# A minibinder against elongation factor P

The starting design is an 82-residue minibinder with three helices, and the modelling finds no settled way for it to sit on its target, elongation factor P from Actinomycetota. All structures here, and all gains or losses in binding, are computed rather than measured.

The target sequence, which may be one domain of the protein: MIEKRSMQFLYRDGADYVFMDDETYDQRNLAPAALGAAAQYLVEQATALILLFGEEVIGVELPAAVELVITETEPGVQGDRVSGARKPATLETGLVVQVPLFIESGERVKVDTRSGDYLSRA

The starting binder: GASPEQIRIELMILVRKLLVLLPVLERMRAAGGRVPRRSRRDAERAAERPRREIRERVAELGDPRAEARAEELERELAEVTR

Each mutant is made from, and compared with, the best design so far, called the baseline.

## The binder's loop and its flanking helices

After R34H, the binder is predicted to bind about as before. The replacement puts a shorter, mostly neutral side chain in the loop between helices 1 and 2. Neither version has a reliable placement on the target, and R34 stays.

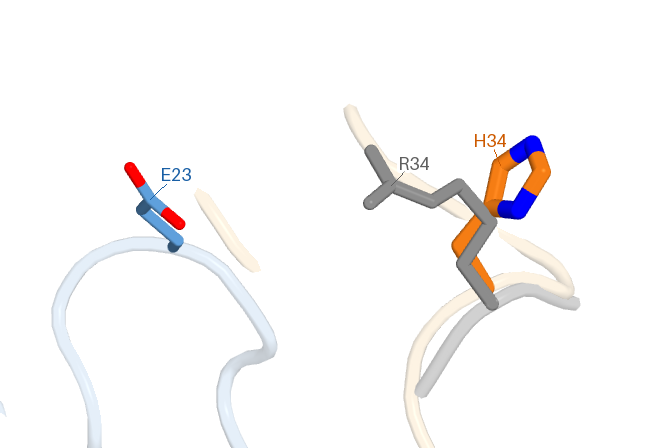
R34H near target E23, with the old side chain in gray, the new one in orange and the target residue in blue. Only one of the repeated predictions is pictured each time, with dashes for its possible hydrogen bonds; a bond that most other predictions lack is treated as absent in the text.

S39E is predicted to weaken binding. A small hydroxyl side chain in helix 2 gives way to a longer, negatively charged one. With the binder's placement still uncertain, no contact explains the loss, and serine is kept.

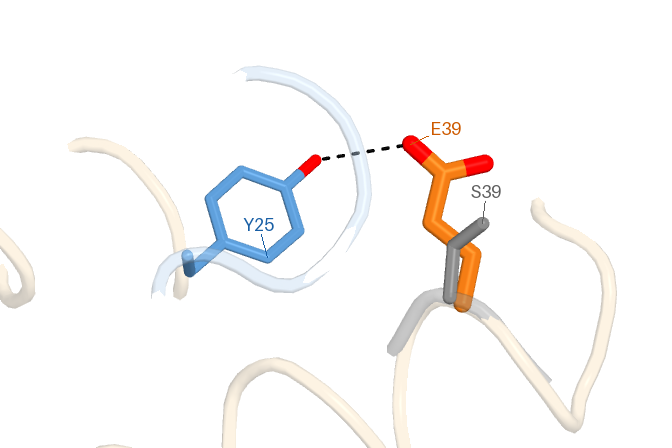
S39E near target Y25, with the old binder laid onto the new pose.

Against the baseline, I9Y+K17Y+S39N is predicted to make a poorer binder. It puts two tyrosines on helix 1 and an amide on helix 2 without settling the complex. No single replacement can be blamed, and all are dropped.

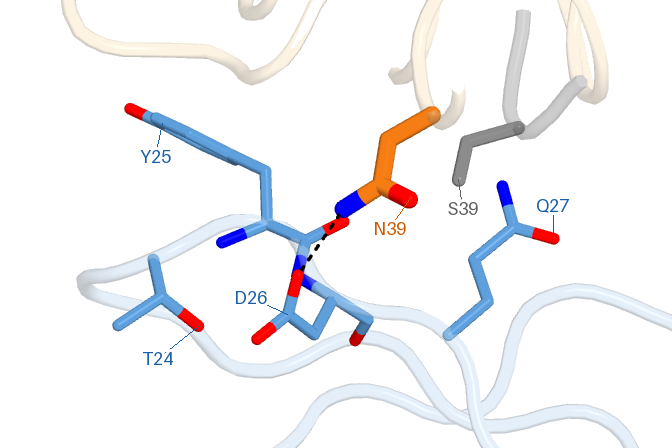
S39N with target T24, Y25, D26 and Q27.

K17L is expected to impair binding to the target. Leucine removes a positive charge from helix 1, but there are no dependable contacts to show why that matters. The starting design remains the baseline.

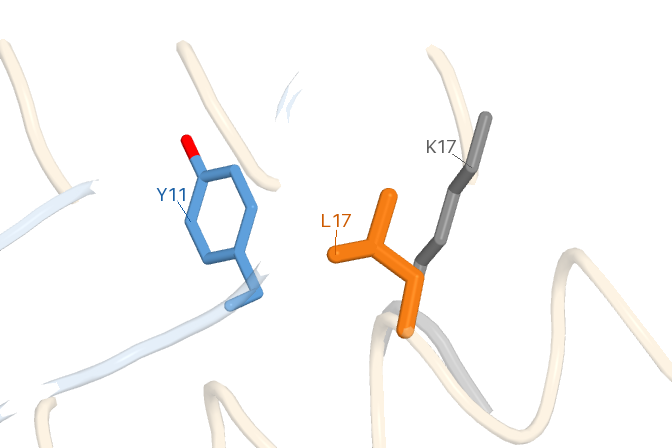
K17L near target Y11, with the old binder superposed on the new pose.

## Helices 1 and 2 and the target's strands

In the L21F mutant, the modelled interaction is strengthened. The binder now takes a defined position, with F21 of helix 1 resting against L10 on a target strand. The larger hydrophobic side chain may help seat the helix in this version of the binder. L21F is carried forward.

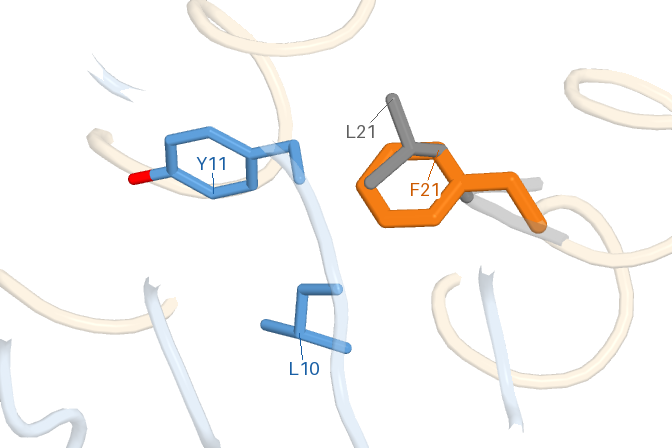
L21F with target L10 and Y11.

For M12R+R16P+S39A, predicted affinity falls below the baseline. Before the change, binder M12 lies against target G106, and binder R16 forms a salt bridge with target E92, though near the like charge of target R108. Binder S39 hydrogen-bonds to the backbone of target Y25, and both packs against target Q27 and bonds to it through its own backbone.

The mutant has no reliable placement and is set aside. Proline may distort helix 1 as well as removing the salt bridge, and alanine lacks serine's hydroxyl, but the three replacements cannot be separated.

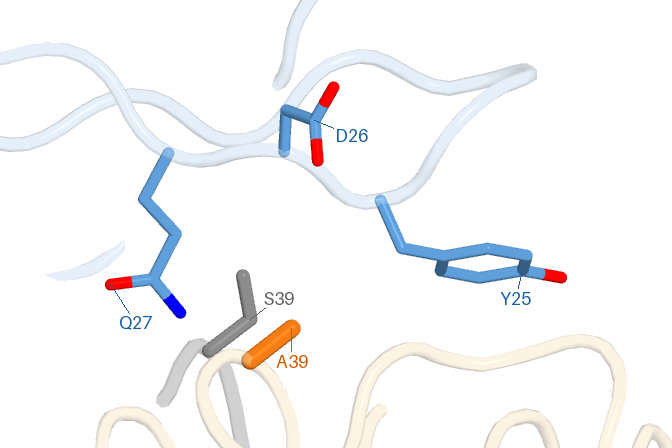
S39A with target Y25, D26 and Q27.

After A31K, the binder is expected to bind much as it did. Alanine and lysine at this helix 1 position both lean on target Y25. Elsewhere, binder V24 shifts from target Q45 to M20, binder R27 trades a hydrogen bond with target Q8 for packing against Y25, and binder F21 loses its contact with target L10. The gains and losses may roughly cancel, and A31 stays.

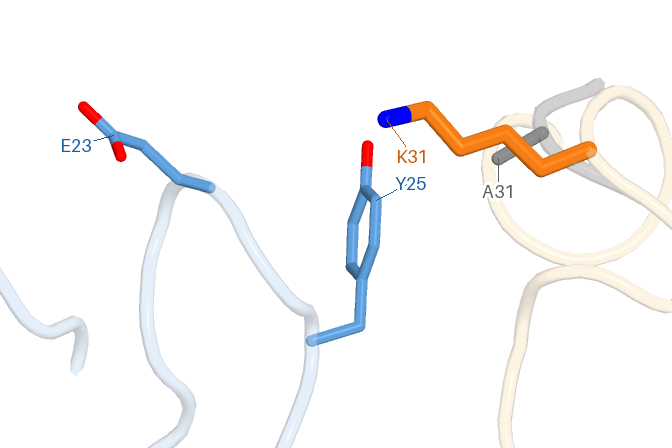
A31K with target E23 and Y25.

A43V improves predicted binding. Alanine on helix 2 only grazes target Q27, and valine lightly brushes target L10 as well. Binder F21 moves from target L10 to Y11, while packing is lost between binder V24 and target Q45 and between binder M28 and target M20. The added bulk may adjust how the helices sit, although these contacts do not clearly explain the gain. The baseline becomes L21F+A43V.

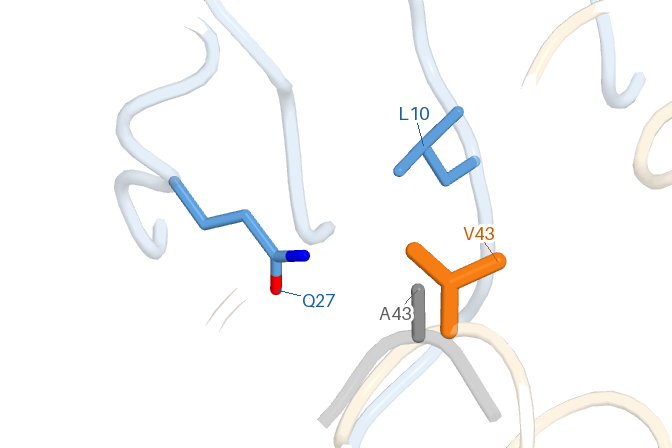
A43V with target L10 and Q27.

Against this new baseline, A31K is predicted to give a poorer binder. Position 31 again keeps its contact with target Y25, and binder R27 again loses its hydrogen bond to target Q8. This time no new packing appears, which may be why a replacement tolerated earlier now carries a cost. Alanine is retained.

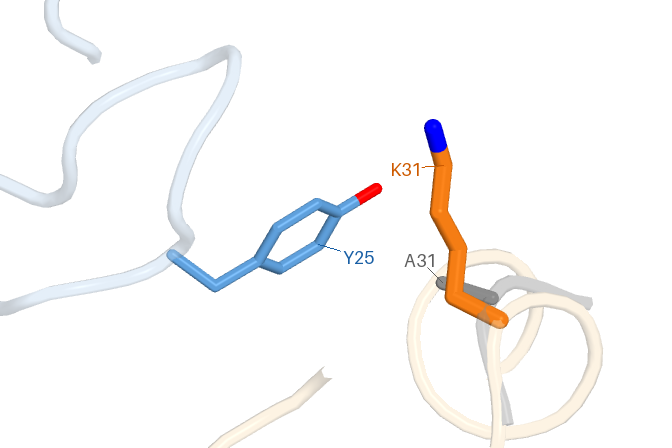
A31K beside target Y25.

## Helix 1 and the target's loops

I9A+R16L+F21L is expected to impair binding severely. In the baseline, binder I9 rests on target S105 and G106, binder R16 lies along target V43 and pairs with E92, and binder F21 meets target Y11. The mutant shrinks all three side chains, removes a charge and no longer docks in a defined way. The loss cannot be assigned to one position, and the set is discarded.

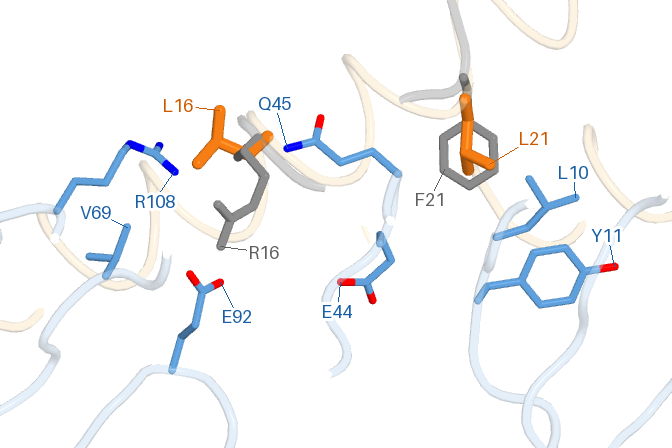
R16L and F21L among target residues including L10, Y11, E44 and E92.

In the E5R mutant, the computed interaction is essentially preserved. Glutamate and arginine alike only skim target S105 from the start of helix 1. The charge reversal finds no partner here, which probably explains the lack of effect, and E5 stays.

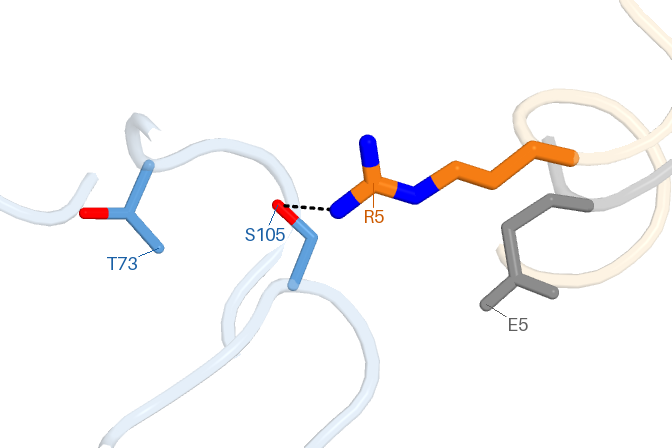
E5R with target T73 and S105.

For I9N+R16V+V24M, predicted affinity drops far below the baseline. A polar amide replaces the isoleucine lying on target S105 and G106, valine cannot keep the salt bridge to target E92, and a longer side chain replaces the valine against target M20. Any of these could contribute to the loss of a settled complex, and none is kept.

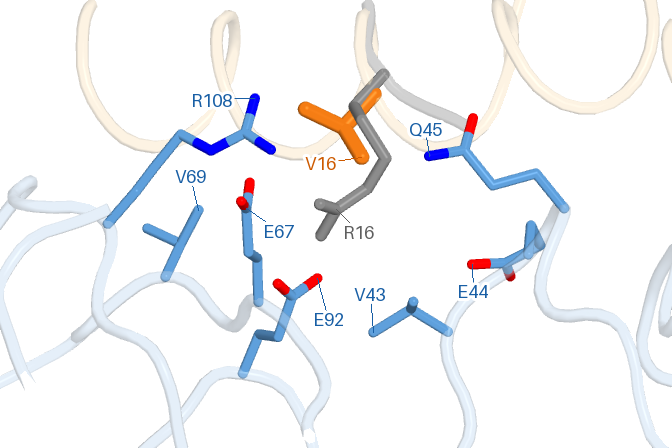
R16V near target V43, E44, E92 and R108, with the mutant laid onto the earlier design's pose.

After E5R+F21L+P50H, the binder is predicted to bind much more tightly. Where E5 only skimmed the surface, binder R5 forms a salt bridge with target E104 and a hydrogen bond to the backbone of target S105. Binder L21 packs against target L10, whereas F21 lay on Y11. In helix 2, P50 had no steady contact, and H50 just reaches target Y11.

Other contacts change too. Binder R16 gains a salt bridge with target E44, binder V24 meets target L10, and binder R49 hydrogen-bonds to the backbone of target R12, while binder R27 loses its bond to target Q8. Removing a proline may let helix 2 take a more regular shape and reseat the binder. E5R alone made little difference and the other two are not isolated on this baseline, so the credit belongs to the combination. All three are carried forward.

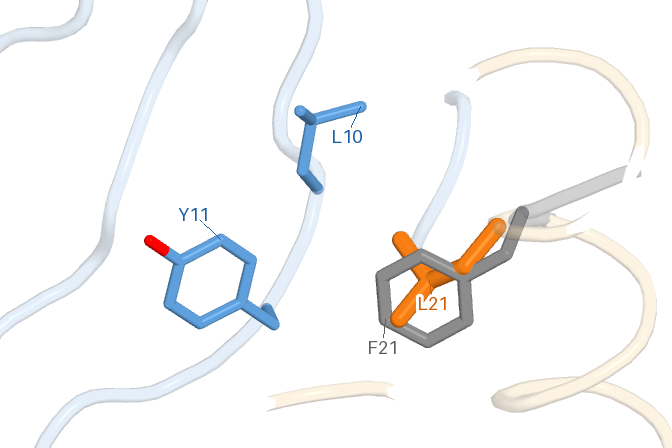
F21L with target L10 and Y11.

## Around target Y25 and along the binder's helices

R27M weakens predicted binding. This helix 1 arginine makes only glancing contact with target Q8, M20, D22 and Y25. Methionine packs against target Y25, but binder M28 and A31 lose their hold on that residue, and binder S39 loses its hydrogen bond to the Y25 backbone. The new contact seems to displace a better arrangement, and R27 stays.

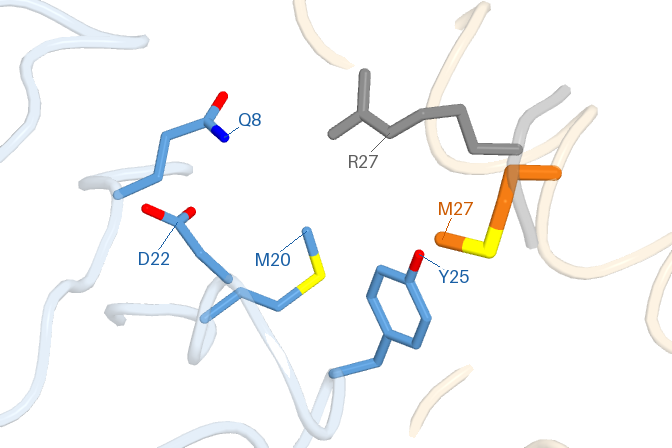
R27M with target Q8, M20, D22 and Y25.

Against the baseline, R75S is predicted to leave binding about the same. The position lies on helix 3, where neither arginine nor serine makes lasting contact with the target. The replacement is not adopted.

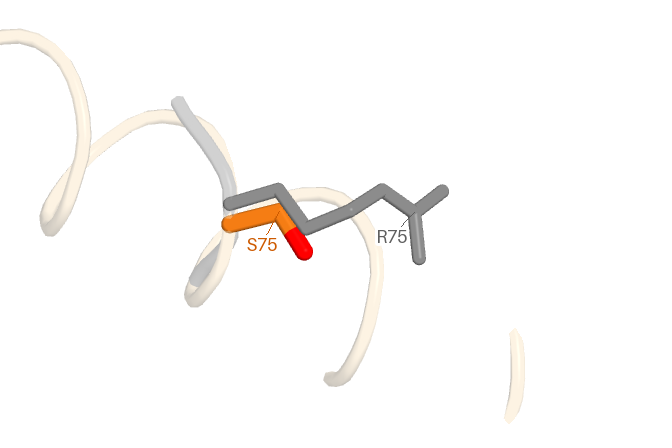
R75S, with no target residue close enough to be drawn.

R16I is expected to impair binding greatly. The binder's arginine lays its long side chain against target V43 and forms salt bridges with target E44 and E92. Isoleucine has neither the reach nor the charge, and the mutant has no dependable placement. This single replacement suggests that the charge pairing anchors helix 1, in keeping with the losses in the mutants containing R16P, R16L and R16V. R16 is retained.

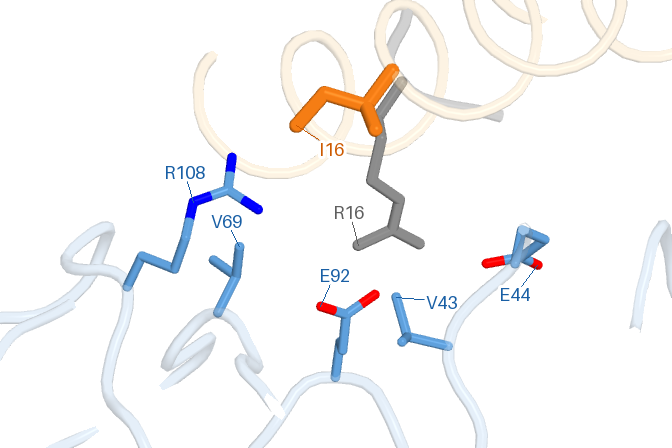
R16I near target V43, E44 and E92, with the mutant superposed on the earlier design's pose.

In the M28G mutant, the modelled interaction is sharply weakened. Binder M28 rests against target Y25, and without that side chain the complex is no longer well defined. Glycine also favors helices poorly, so lost packing and a less stable helix 1 may both contribute. The baseline is unchanged.

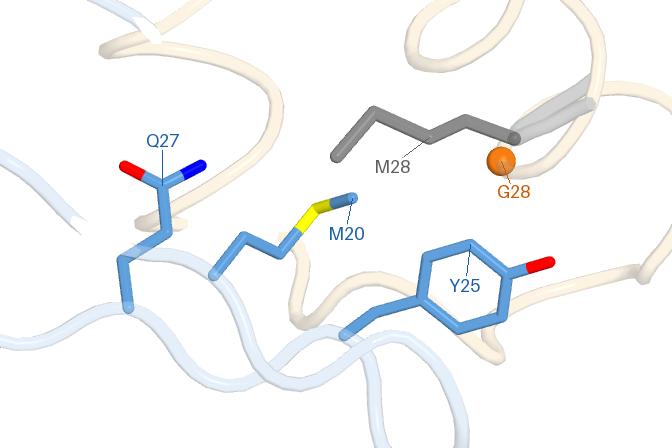
M28G near target M20, Y25 and Q27, with the mutant laid onto the earlier design's pose.

For M28I, predicted affinity declines from the baseline. Isoleucine makes no steady contact where methionine reached target Y25, and the return of the hydrogen bond from binder R27 to target Q8 does not make up for it. Together with the glycine result, this suggests that the position needs length as well as hydrophobic character. Methionine stays.

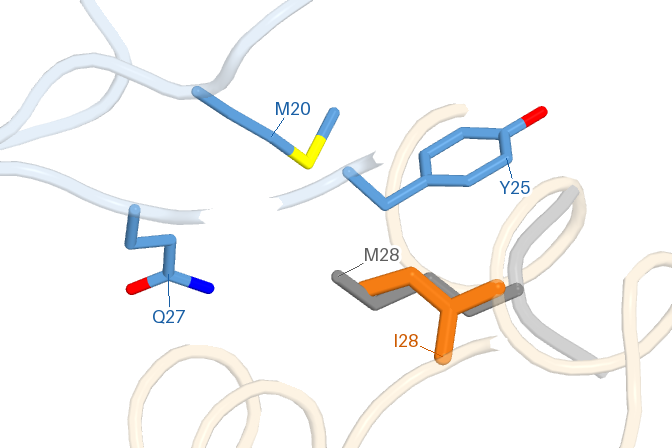
M28I with target M20, Y25 and Q27.

After S39L, the binder is predicted to bind more loosely. Leucine packs against target M20, Y25 and Q27, but the hydrogen bonds that serine made to Q27 and the Y25 backbone are gone, and binder M28 loses its contact with target Y25. A small hydroxyl side chain appears to suit this spot better than added bulk, a reading consistent with S39E and the mutants containing S39N and S39A. Serine is kept.

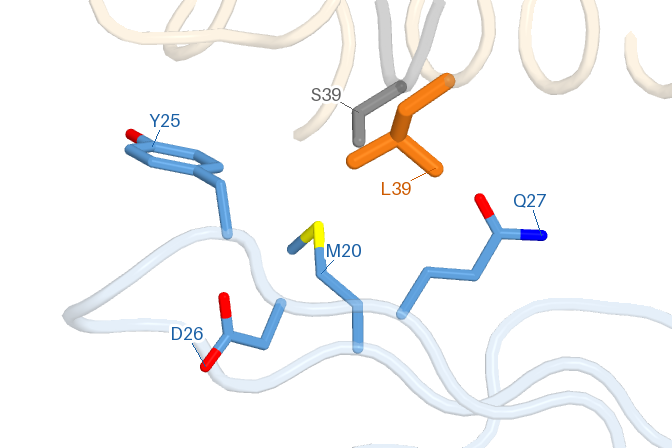
S39L with target M20, Y25, D26 and Q27.

## The whole interface

The best design overall is E5R+A43V+P50H, with position 21 back at its original leucine. It is predicted to bind far better than the starting design, through a confidently modelled interface.

Its sequence: GASPRQIRIELMILVRKLLVLLPVLERMRAAGGRVPRRSRRDVERAAERHRREIRERVAELGDPRAEARAEELERELAEVTR

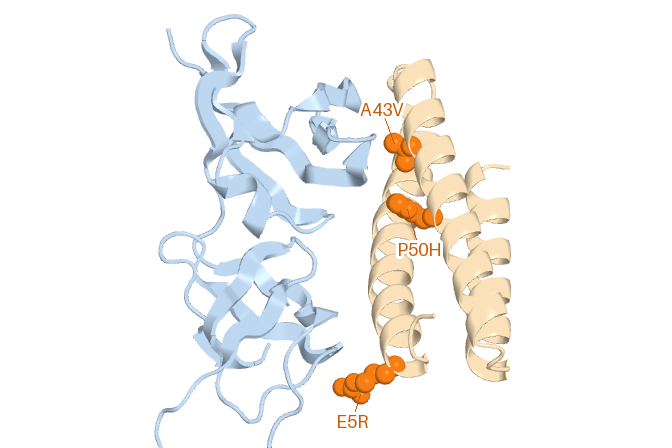
The final complex, with the target in pale blue, the binder in pale orange and the side chains of E5R, A43V and P50H as orange spheres.

At the target's loops, the predictions favor long, positively charged side chains that reach acidic partners. The clearest case is binder R16, paired with target E44 and E92. Binder R5 pairs with target E104, but only in combination with other replacements. Between them, hydrophobic binder residues I9, M12 and I13 cover the patch formed by target V69, T71, S105 and G106, although none is tested alone.

Over the strands, the predictions favor hydrophobic packing, with binder L21 and V24 on target L10 and valine in preference to alanine at binder position 43. Whether leucine or phenylalanine serves at position 21 appears to depend on the rest of the design. Target Y25 is surrounded by binder M28, A31, V35 and P36. Here the favored choices are a long, flexible hydrophobic side chain at 28, a small one at 31, and serine at 39 to hydrogen-bond with the target backbone. Farther along helix 2, the best design has histidine in place of proline at 50, beside the hydrogen bond from binder R49 to the backbone of target R12.

The predictions disfavor hydrophobic replacements for the binder's charged R16, K17 and R27, a shorter side chain at 28, and a larger one at 39. New packing on target Y25 is best avoided when it costs the packing and hydrogen bonds already there.